Side-chain replacements in a nanobody against the NFAT5 RHD domain

The target is the RHD domain of human nuclear factor of activated T-cells 5 (NFAT5), a transcription factor that responds to osmotic stress. The site is a surface of strands and adjoining loops, mixing hydrophobic and charged side chains. All structures and binding outcomes here are predicted from models of the complex, not measured.

Target sequence: KKSPMLCGQYPVKSEGKELKIVVQPETQHRARYLTEGSRGSVKDRTQQGFPTVKLEGHNEPVVLQVFVGNDSGRVKPHGFYQACRVTGRNTTPCKEVDIEGTTVIEVGLDPSNNMTLAVDCVGILKLRNADVEARIGIAGSKKKSTRARLVFRVNIMRKDGSTLTLQTPSSPILCTQPAG

Starting nanobody: EVQLVESGGGLVQAGGSLRLFCAASGFTFDDYYFSWLRQAPGKRREWVALIMTFDLTTYADSVKDRFTISRDNAKNTVSLQMNSLKPEDTAIYFCARSHSGFIFGDDGGGLYWGQGTQVTVSS

Computed backbone of the complex, before any changes:
């Protein structure tokens, strides 16, 4: 029986390789429902840049995956929020992929960017009540959670064909919902 | 039904070239990564090449600079161009799909690969 991929416990550093968050996200990011119009990307704490990650010890192309996780405890997809793609004229190309019921944003890391990326293409979407209930049940939906983490992960092919997964959750982000 | 069908194998002299093809059907092609693996007689299956999102590629050291993996999303096909072939490249070659870099059975539905295609490189 296979464990859920996004609920796995994966190291930040292993086999001489490390997935670092070199610039943390802002501490507060106002997530909105899909129907509330455009959403901005998660910024860094200066509001002038973006969360930035670097893969050290590995100098071949990989895909960086980003999803929205719980704010504490075991890393798992958040019950109330998910990642969304933010597109603009100058934003990094990225792709949305549905994995285990949540949106994962994929973006390339390769030697051309020194295995470093300012993640300017990811925002946080607030789920509608029906989607929350489907994800974590009616009882779970009543225990509202407004804090989340960006979870960064890479999958690296070993010589034997097995996968090394490195994963690093960010500092928590308060995803406030406007009262009106 | 998920299907991966390899073709293009054959007998070729050392130093020659061969192009393998993998036809995929029964799933959303763009959501997956693809690999080529190979198995020589009496040996364990080994990874050869991987193509990921944005056509990012990586290769086993033994084939680097000689083999090229590519895909055609419009035709749902994966290809392996093999140049400068050596006798040690002789093997059955398999096309495989994986989700998010899980190659051998980690994608929630198990790893899928085809029946394979034989490549024989004569000295």
């Amino acid at each position: 029986k296979k464990s859920p991929m996004l609920c796995g416990q994966y190291p930040v550093k292993s086999e001489g390789k490390e997935l670092k968050i070199v610039v943390q996200p802002e501490t507060q990011h106002r997530a909105r429902y899909l129907t509330e119009g455009s959403r901005g990307s998660v910024k860094d704490r200066t509001q002038q840049g973006f969360p930035t990650v670097k893969l050290e010890g590995h100098n071949e192309p990989v895909v960086l995956q980003v999803f929205v996780g719980n704010d504490s405890g075991r890393v798992k997809p958040h019950g109330f929020y998910q990642a969304c793609r933010v597109t603009g004229r100058n934003t990094t190309p990225c792709k949305e992929v549905d994995i285990e019921g949540t949106t994962v944003i994929e973006v390339g890391l390769d030697p051309s960017n020194n295995m470093t990326l300012a993640v300017d293409c990811v925002g946080i979407l607030k789920l509608r009540n029906a989607d929350v209930e489907a994800r974590i049940g009616i009882a779970g939906s009543k225990k509202k959670s407004t804090r989340a983490r960006l979870v960064f992960r890479v999958n690296i092919m070993r010589k034997d064909g097995s996968t090394l997964t490195l994963q690093t959750p960010s500092s928590p982000i308060l995803c406030t919902q406007p009262a009106g | 039904e998920v299907q991966l069908v390899e073709s293009g194998g054959g007998l070729v002299q050392a130093g020659g070239s061969l192009r393998l093809f993998c036809a995929a059907s029964g799933f959303t092609f763009d959501d997956y990564y693809f690999s080529w693996l190979r198995q020589a007689p009496g040996k364990r299956r080994e990874w050869v090449a991987l193509i990921m999102t944005f056509d990012l590629t990586t290769y086993a050291d033994s084939v680097k600079d000689r083999f090229t993996i590519s895909r055609d999303n419009a035709k749902n096909t994966v290809s392996l161009q093999m140049n400068s072939l050596k006798p040690e490249d002789t093997a059955i070659y398999f096309c495989a799909r994986s989700h998010s870099g899980f190659i051998f059975g980690d994608d929630g539905g198990g790893l899928y690969w085809g029946q394979g295609t034989q490549v024989t490189v004569s000295s």

Numbering is sequential along each chain, not by an antibody scheme. At the start, the nanobody's Y33 and T53 hydrogen-bond to target E106, while its W47, L50 and I103 gather around target M157. Each candidate is made from, and compared with, the best design so far, called the parent. Replacements are always in the binder.

Candidate 1. T53S/I103L is favored by the calculation and becomes the parent. In CDR2, serine keeps threonine's hydrogen bond to target E106 but, lacking the methyl group, gives up contact with target V63 and K95. In CDR3, isoleucine reaches only target M157, whereas leucine lies along the N155, I156 and M157 stretch of that strand. Branching farther from the backbone may let leucine fit better, although this pair cannot divide the credit.

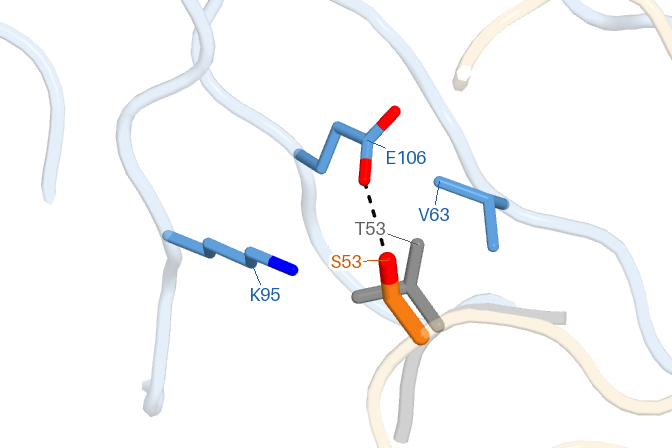
T53S beside target V63, K95 and E106, with the old side chain gray, the new one orange and target residues blue. Here and below, any dashes link polar atoms that lie close in one sampled model; the text goes by what most predictions agree on, which may be fewer bonds.

Candidate 2. F54L/S100V gives a slight predicted gain, and both replacements are carried forward. In CDR2, phenylalanine spreads over target C94, K95, E106, V107 and G108, of which leucine keeps C94 and V107. In CDR3, serine only grazes the target, while valine rests against target I99. That hydrophobic contact may outweigh the smaller footprint at position 54.

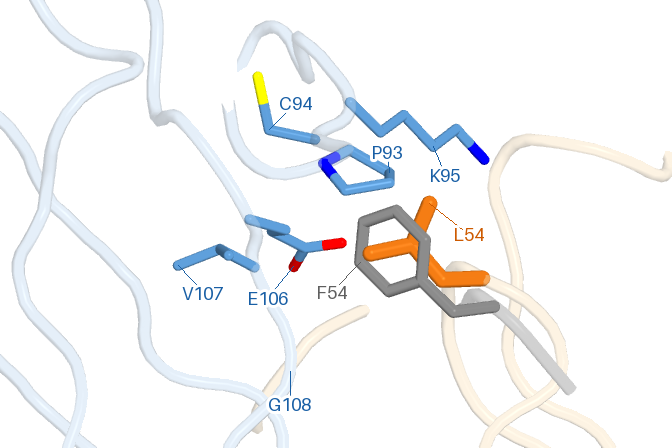
F54L with target P93 to K95 and E106 to G108.

Candidate 3. F104P is predicted to improve binding and joins the parent. This CDR3 residue stays against target M157 but no longer reaches target G161. Elsewhere, the backbone of binder G101 gains a hydrogen bond to target E106, binder L54 picks up target P93, and binder V100 leaves target I99. Proline restricts the backbone, so the benefit plausibly comes from shaping the loop.

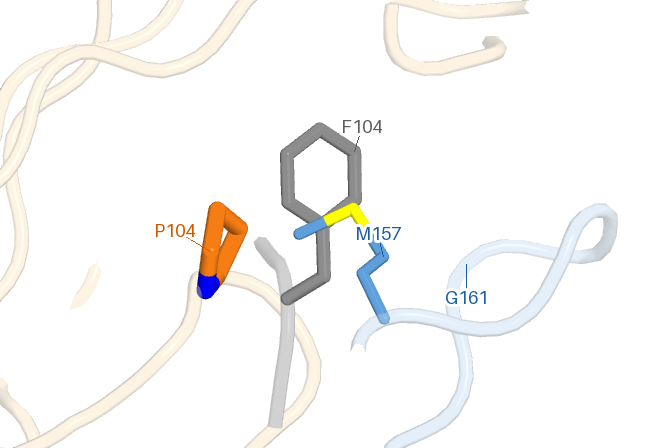
F104P near target M157 and G161.

Candidate 4. S53T/L54F is inferior by the score, so the parent stays. Both larger CDR2 side chains add contact with target K95, and threonine retains the hydrogen bond to target E106. Meanwhile, binder D30 loses its salt bridge to that lysine. Crowding around the lysine is one possible cause, and extra contact need not mean a better fit.

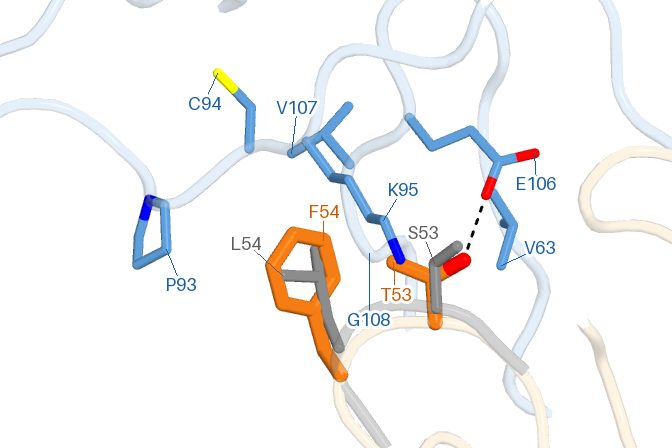
S53T/L54F amid target residues including P93, K95 and E106.

Candidate 5. D107Q leaves predicted binding about the same and is not adopted. The CDR3 aspartate forms a salt bridge with target K2, whereas neutral glutamine finds no lasting partner. The salt bridge from binder D30 to target K95 also goes, as does the hydrogen bond from binder G101 to target E106. These polar links appear to add little net benefit, perhaps because water competes for them.

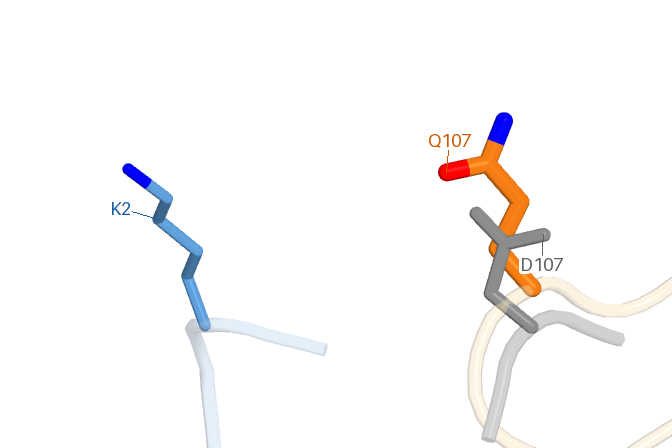
D107Q next to target K2.

Candidate 6. G101L/L103N brings a large predicted loss and is dropped. At position 101, glycine's backbone bond to target E106 gives way to one with target R153, and the leucine also touches target M5, L6 and I99. Asparagine at 103 abandons target N155, I156, M157 and T163, merely brushing K2 and M5. Losing that nonpolar anchor is a likely cost, though the added bulk at 101 may also displace CDR3.

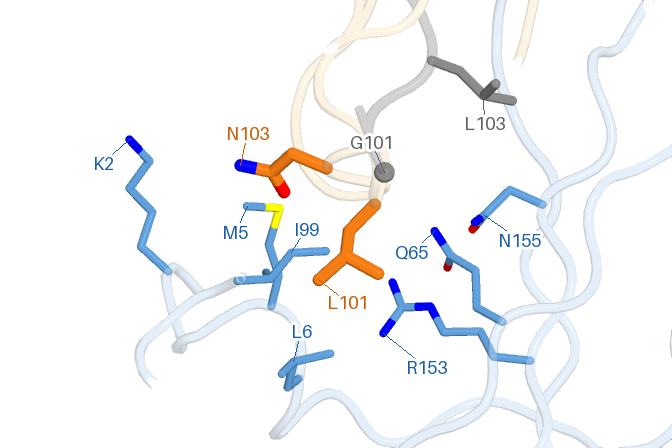
G101L/L103N with target residues including M5, I99, R153 and N155.

Candidate 7. L103F/D107P is expected to hurt binding, and the parent is retained. Phenylalanine meets the same target residues as leucine, while proline gives up the salt bridge to target K2. Binder Y33 also loses its hydrogen bond to target E106. Since candidate 5 sheds the same salt bridge harmlessly, the ring's bulk or proline's rigidity is the likelier problem.

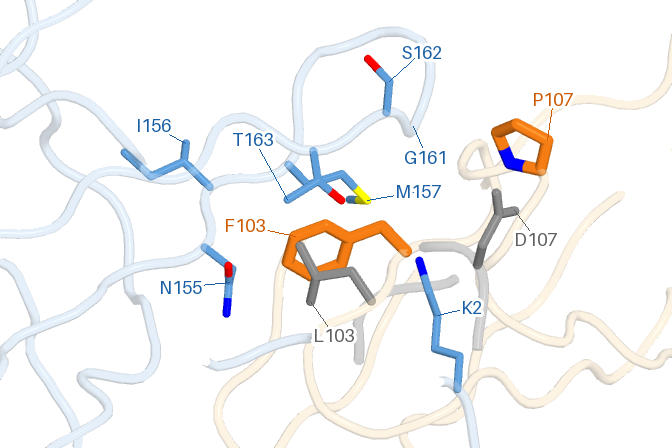
L103F/D107P with target K2, N155 to M157 and G161 to T163.

Candidate 8. D30G/L103I is strongly disfavored by the calculation and is set aside. In CDR1, glycine preserves the backbone hydrogen bond to target K95 but cannot form the salt bridge. Isoleucine at 103 holds target N155 and T163 while losing I156 and M157. Poorer coverage of that strand would agree with candidate 1, but a more flexible CDR1 could contribute too.

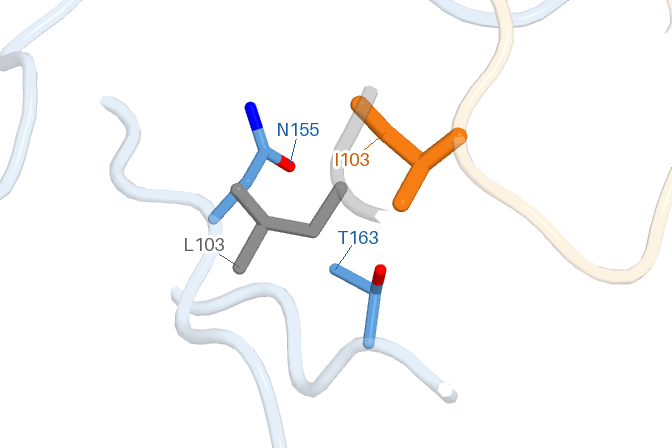
L103I near target N155 and T163, with the old binder superimposed on the new pose.

Candidate 9. Y33N is predicted to impair binding severely, so tyrosine stays. In the parent, this CDR1 residue hydrogen-bonds to target E106. With asparagine, the nanobody cannot be placed reliably, leaving its new contacts unknown. The much shorter side chain presumably can neither reach the glutamate nor fill the ring's space.

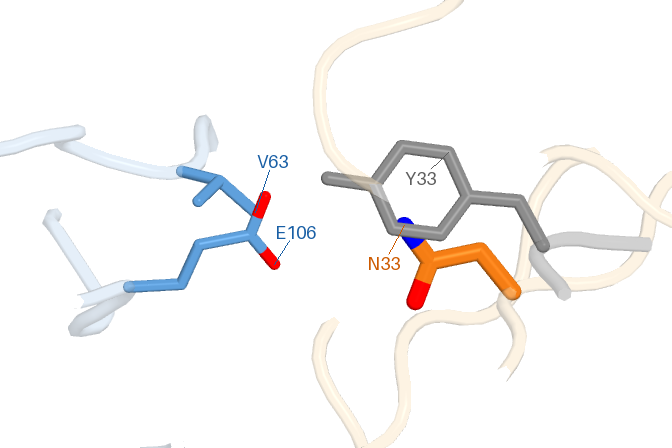
Y33N with target V63 and E106.

Candidate 10. L50Y is far inferior by the score and is discarded. Leucine at this CDR2 position only skims target M157, whereas tyrosine presses against it. However, the binder's L54 loses target P93, its V100 loses target V97, and its D30 loses the salt bridge to target K95. The bulky ring may act as a wedge that unsettles the surrounding loops.

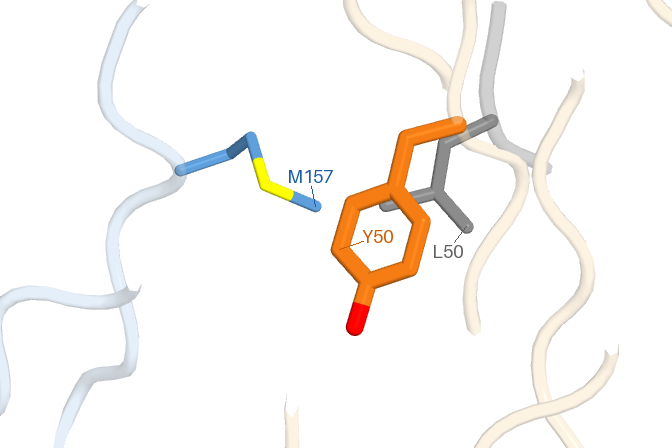
L50Y beside target M157.

Candidate 11. L54F/V100P comes out as a predicted loss, leaving the parent unchanged. Phenylalanine trades target P93 for K95, E106 and G108, while the binder's S53 and L56 lose their packing against target E106 and G108, respectively. Proline touches target V97 just as valine does. The ring may be displacing its CDR2 neighbors, though a backbone effect from proline cannot be excluded.

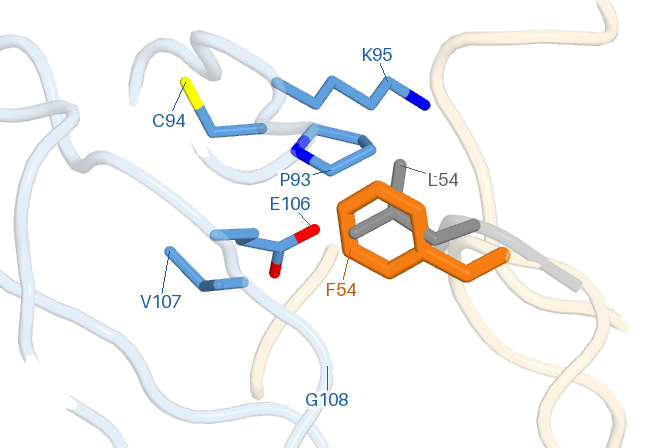
L54F with target P93 to K95 and E106 to G108.

Candidate 12. L54I/L103M is expected to hurt binding greatly and is not kept. Isoleucine loses target P93, and methionine loses target I156 while adding a backbone hydrogen bond to target T163. The links from binder K64 to target E60 and from binder G101 to target E106 also disappear. These modest changes do not fully explain so large a drop, but leucine's exact shape may matter at one or both positions.

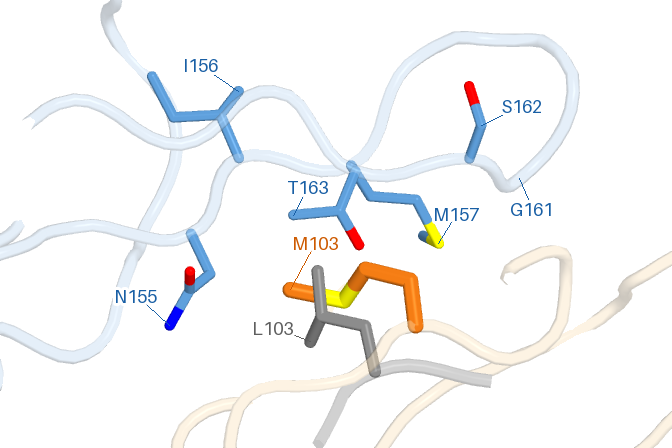
L103M alongside target N155 to M157 and G161 to T163.

Candidate 13. For S53T/V100S the predicted loss is large, and the parent stands. Threonine again touches target K95 while bonding to target E106. Serine at 100 leaves target V97 for M5 and a hydrogen bond to R153. The whole nanobody shifts, breaking both links from binder D30 to target K95 and bringing binder D31 near the like-charged target D98. Valine's hydrophobic contact may help hold the binder in register.

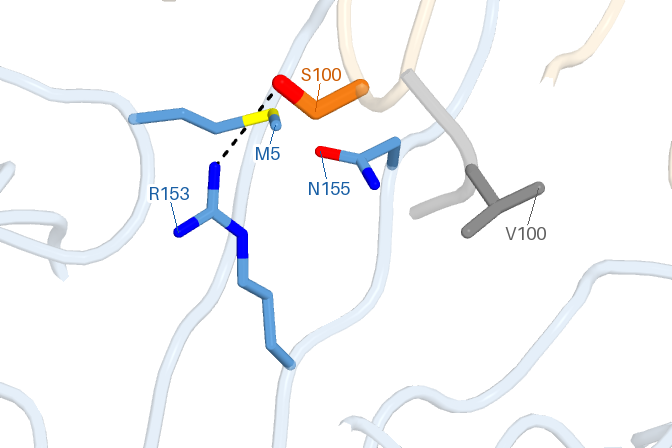
V100S near target M5, R153 and N155, with the old binder overlaid on the new pose.

Candidate 14. The calculation heavily disfavors L50Y/D106Q, and neither replacement is kept. Here tyrosine, like leucine, makes only glancing contact with target M157. In CDR3, glutamine still touches target T163 but moves its hydrogen bond to target N155 and also reaches target M5. L50Y alone is very costly in candidate 10, so the result says little about glutamine.

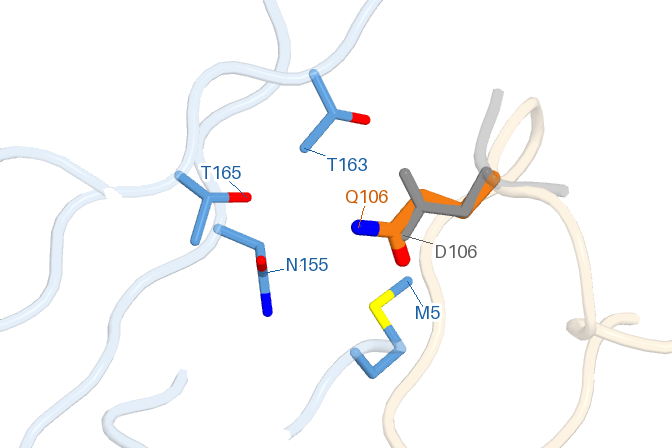
D106Q among target M5, N155, T163 and T165.

Candidate 15. S53T alone is predicted to impair binding, so serine remains. The hydrogen bond to target E106 survives and contact with target K95 is added, but binder L54 comes away from target P93 and C94, and binder D30 loses its salt bridge. The extra methyl group seems to disturb the fit against this part of the target. It could account for the loss in candidate 4 and part of that in candidate 13.

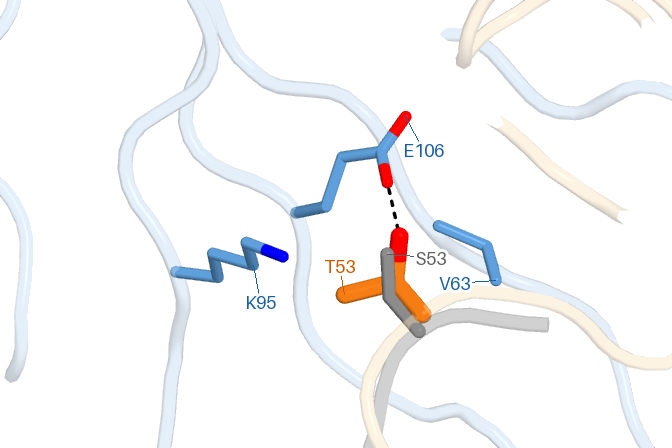
S53T beside target V63, K95 and E106.

Candidate 16. D30Q/L54Y is much inferior by the score and is rejected. In the parent, aspartate pairs with target K95 and leucine sits against target P93, C94 and V107. The variant yields no trustworthy arrangement of the complex, so contacts cannot explain the result. An oversized ring at 54, the lost charge at 30, or both may be responsible.

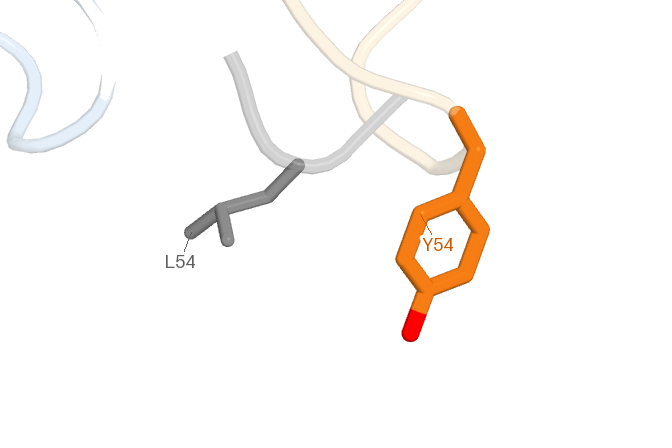
L54Y with the old binder superimposed on the new pose and no target residue near enough to draw.

The best design overall is candidate 3, which carries T53S/F54L/S100V/I103L/F104P. It is strongly favored over the start by the calculation, and its interface is modeled with confidence.

Final sequence: EVQLVESGGGLVQAGGSLRLFCAASGFTFDDYYFSWLRQAPGKRREWVALIMSLDLTTYADSVKDRFTISRDNAKNTVSLQMNSLKPEDTAIYFCARSHVGFLPGDDGGGLYWGQGTQVTVSS

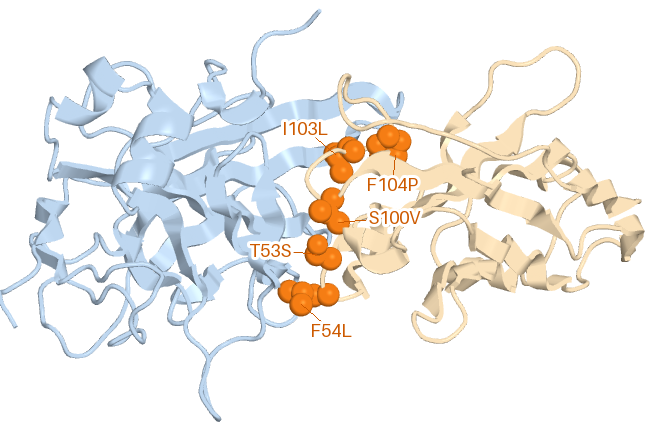
The final complex, with the target pale blue, the binder pale orange and side chains that differ from the start as orange spheres.

For this target, the predictions favor hydrogen-bond donors around target E106, flanked by moderately sized hydrophobic side chains. Single replacements give the clearest evidence. The binder does best with tyrosine at 33 and a small serine at 53 facing that glutamate, and with leucine at 50 and proline at 104 near target M157. Paired replacements suggest leucine at 103 along target N155 to M157, leucine at 54 against target P93, C94 and V107, and valine at 100 on target V97.

The predictions argue against shortening binder Y33 to asparagine, adding a methyl branch at 53 or placing tyrosine at 50. Less directly, they discourage aromatic or beta-branched residues at 54 and 103, and polar ones at 100 and 103. Binder D30 and G101 are prudent to keep, though neither is tested alone, while the charge at binder position 107 appears dispensable.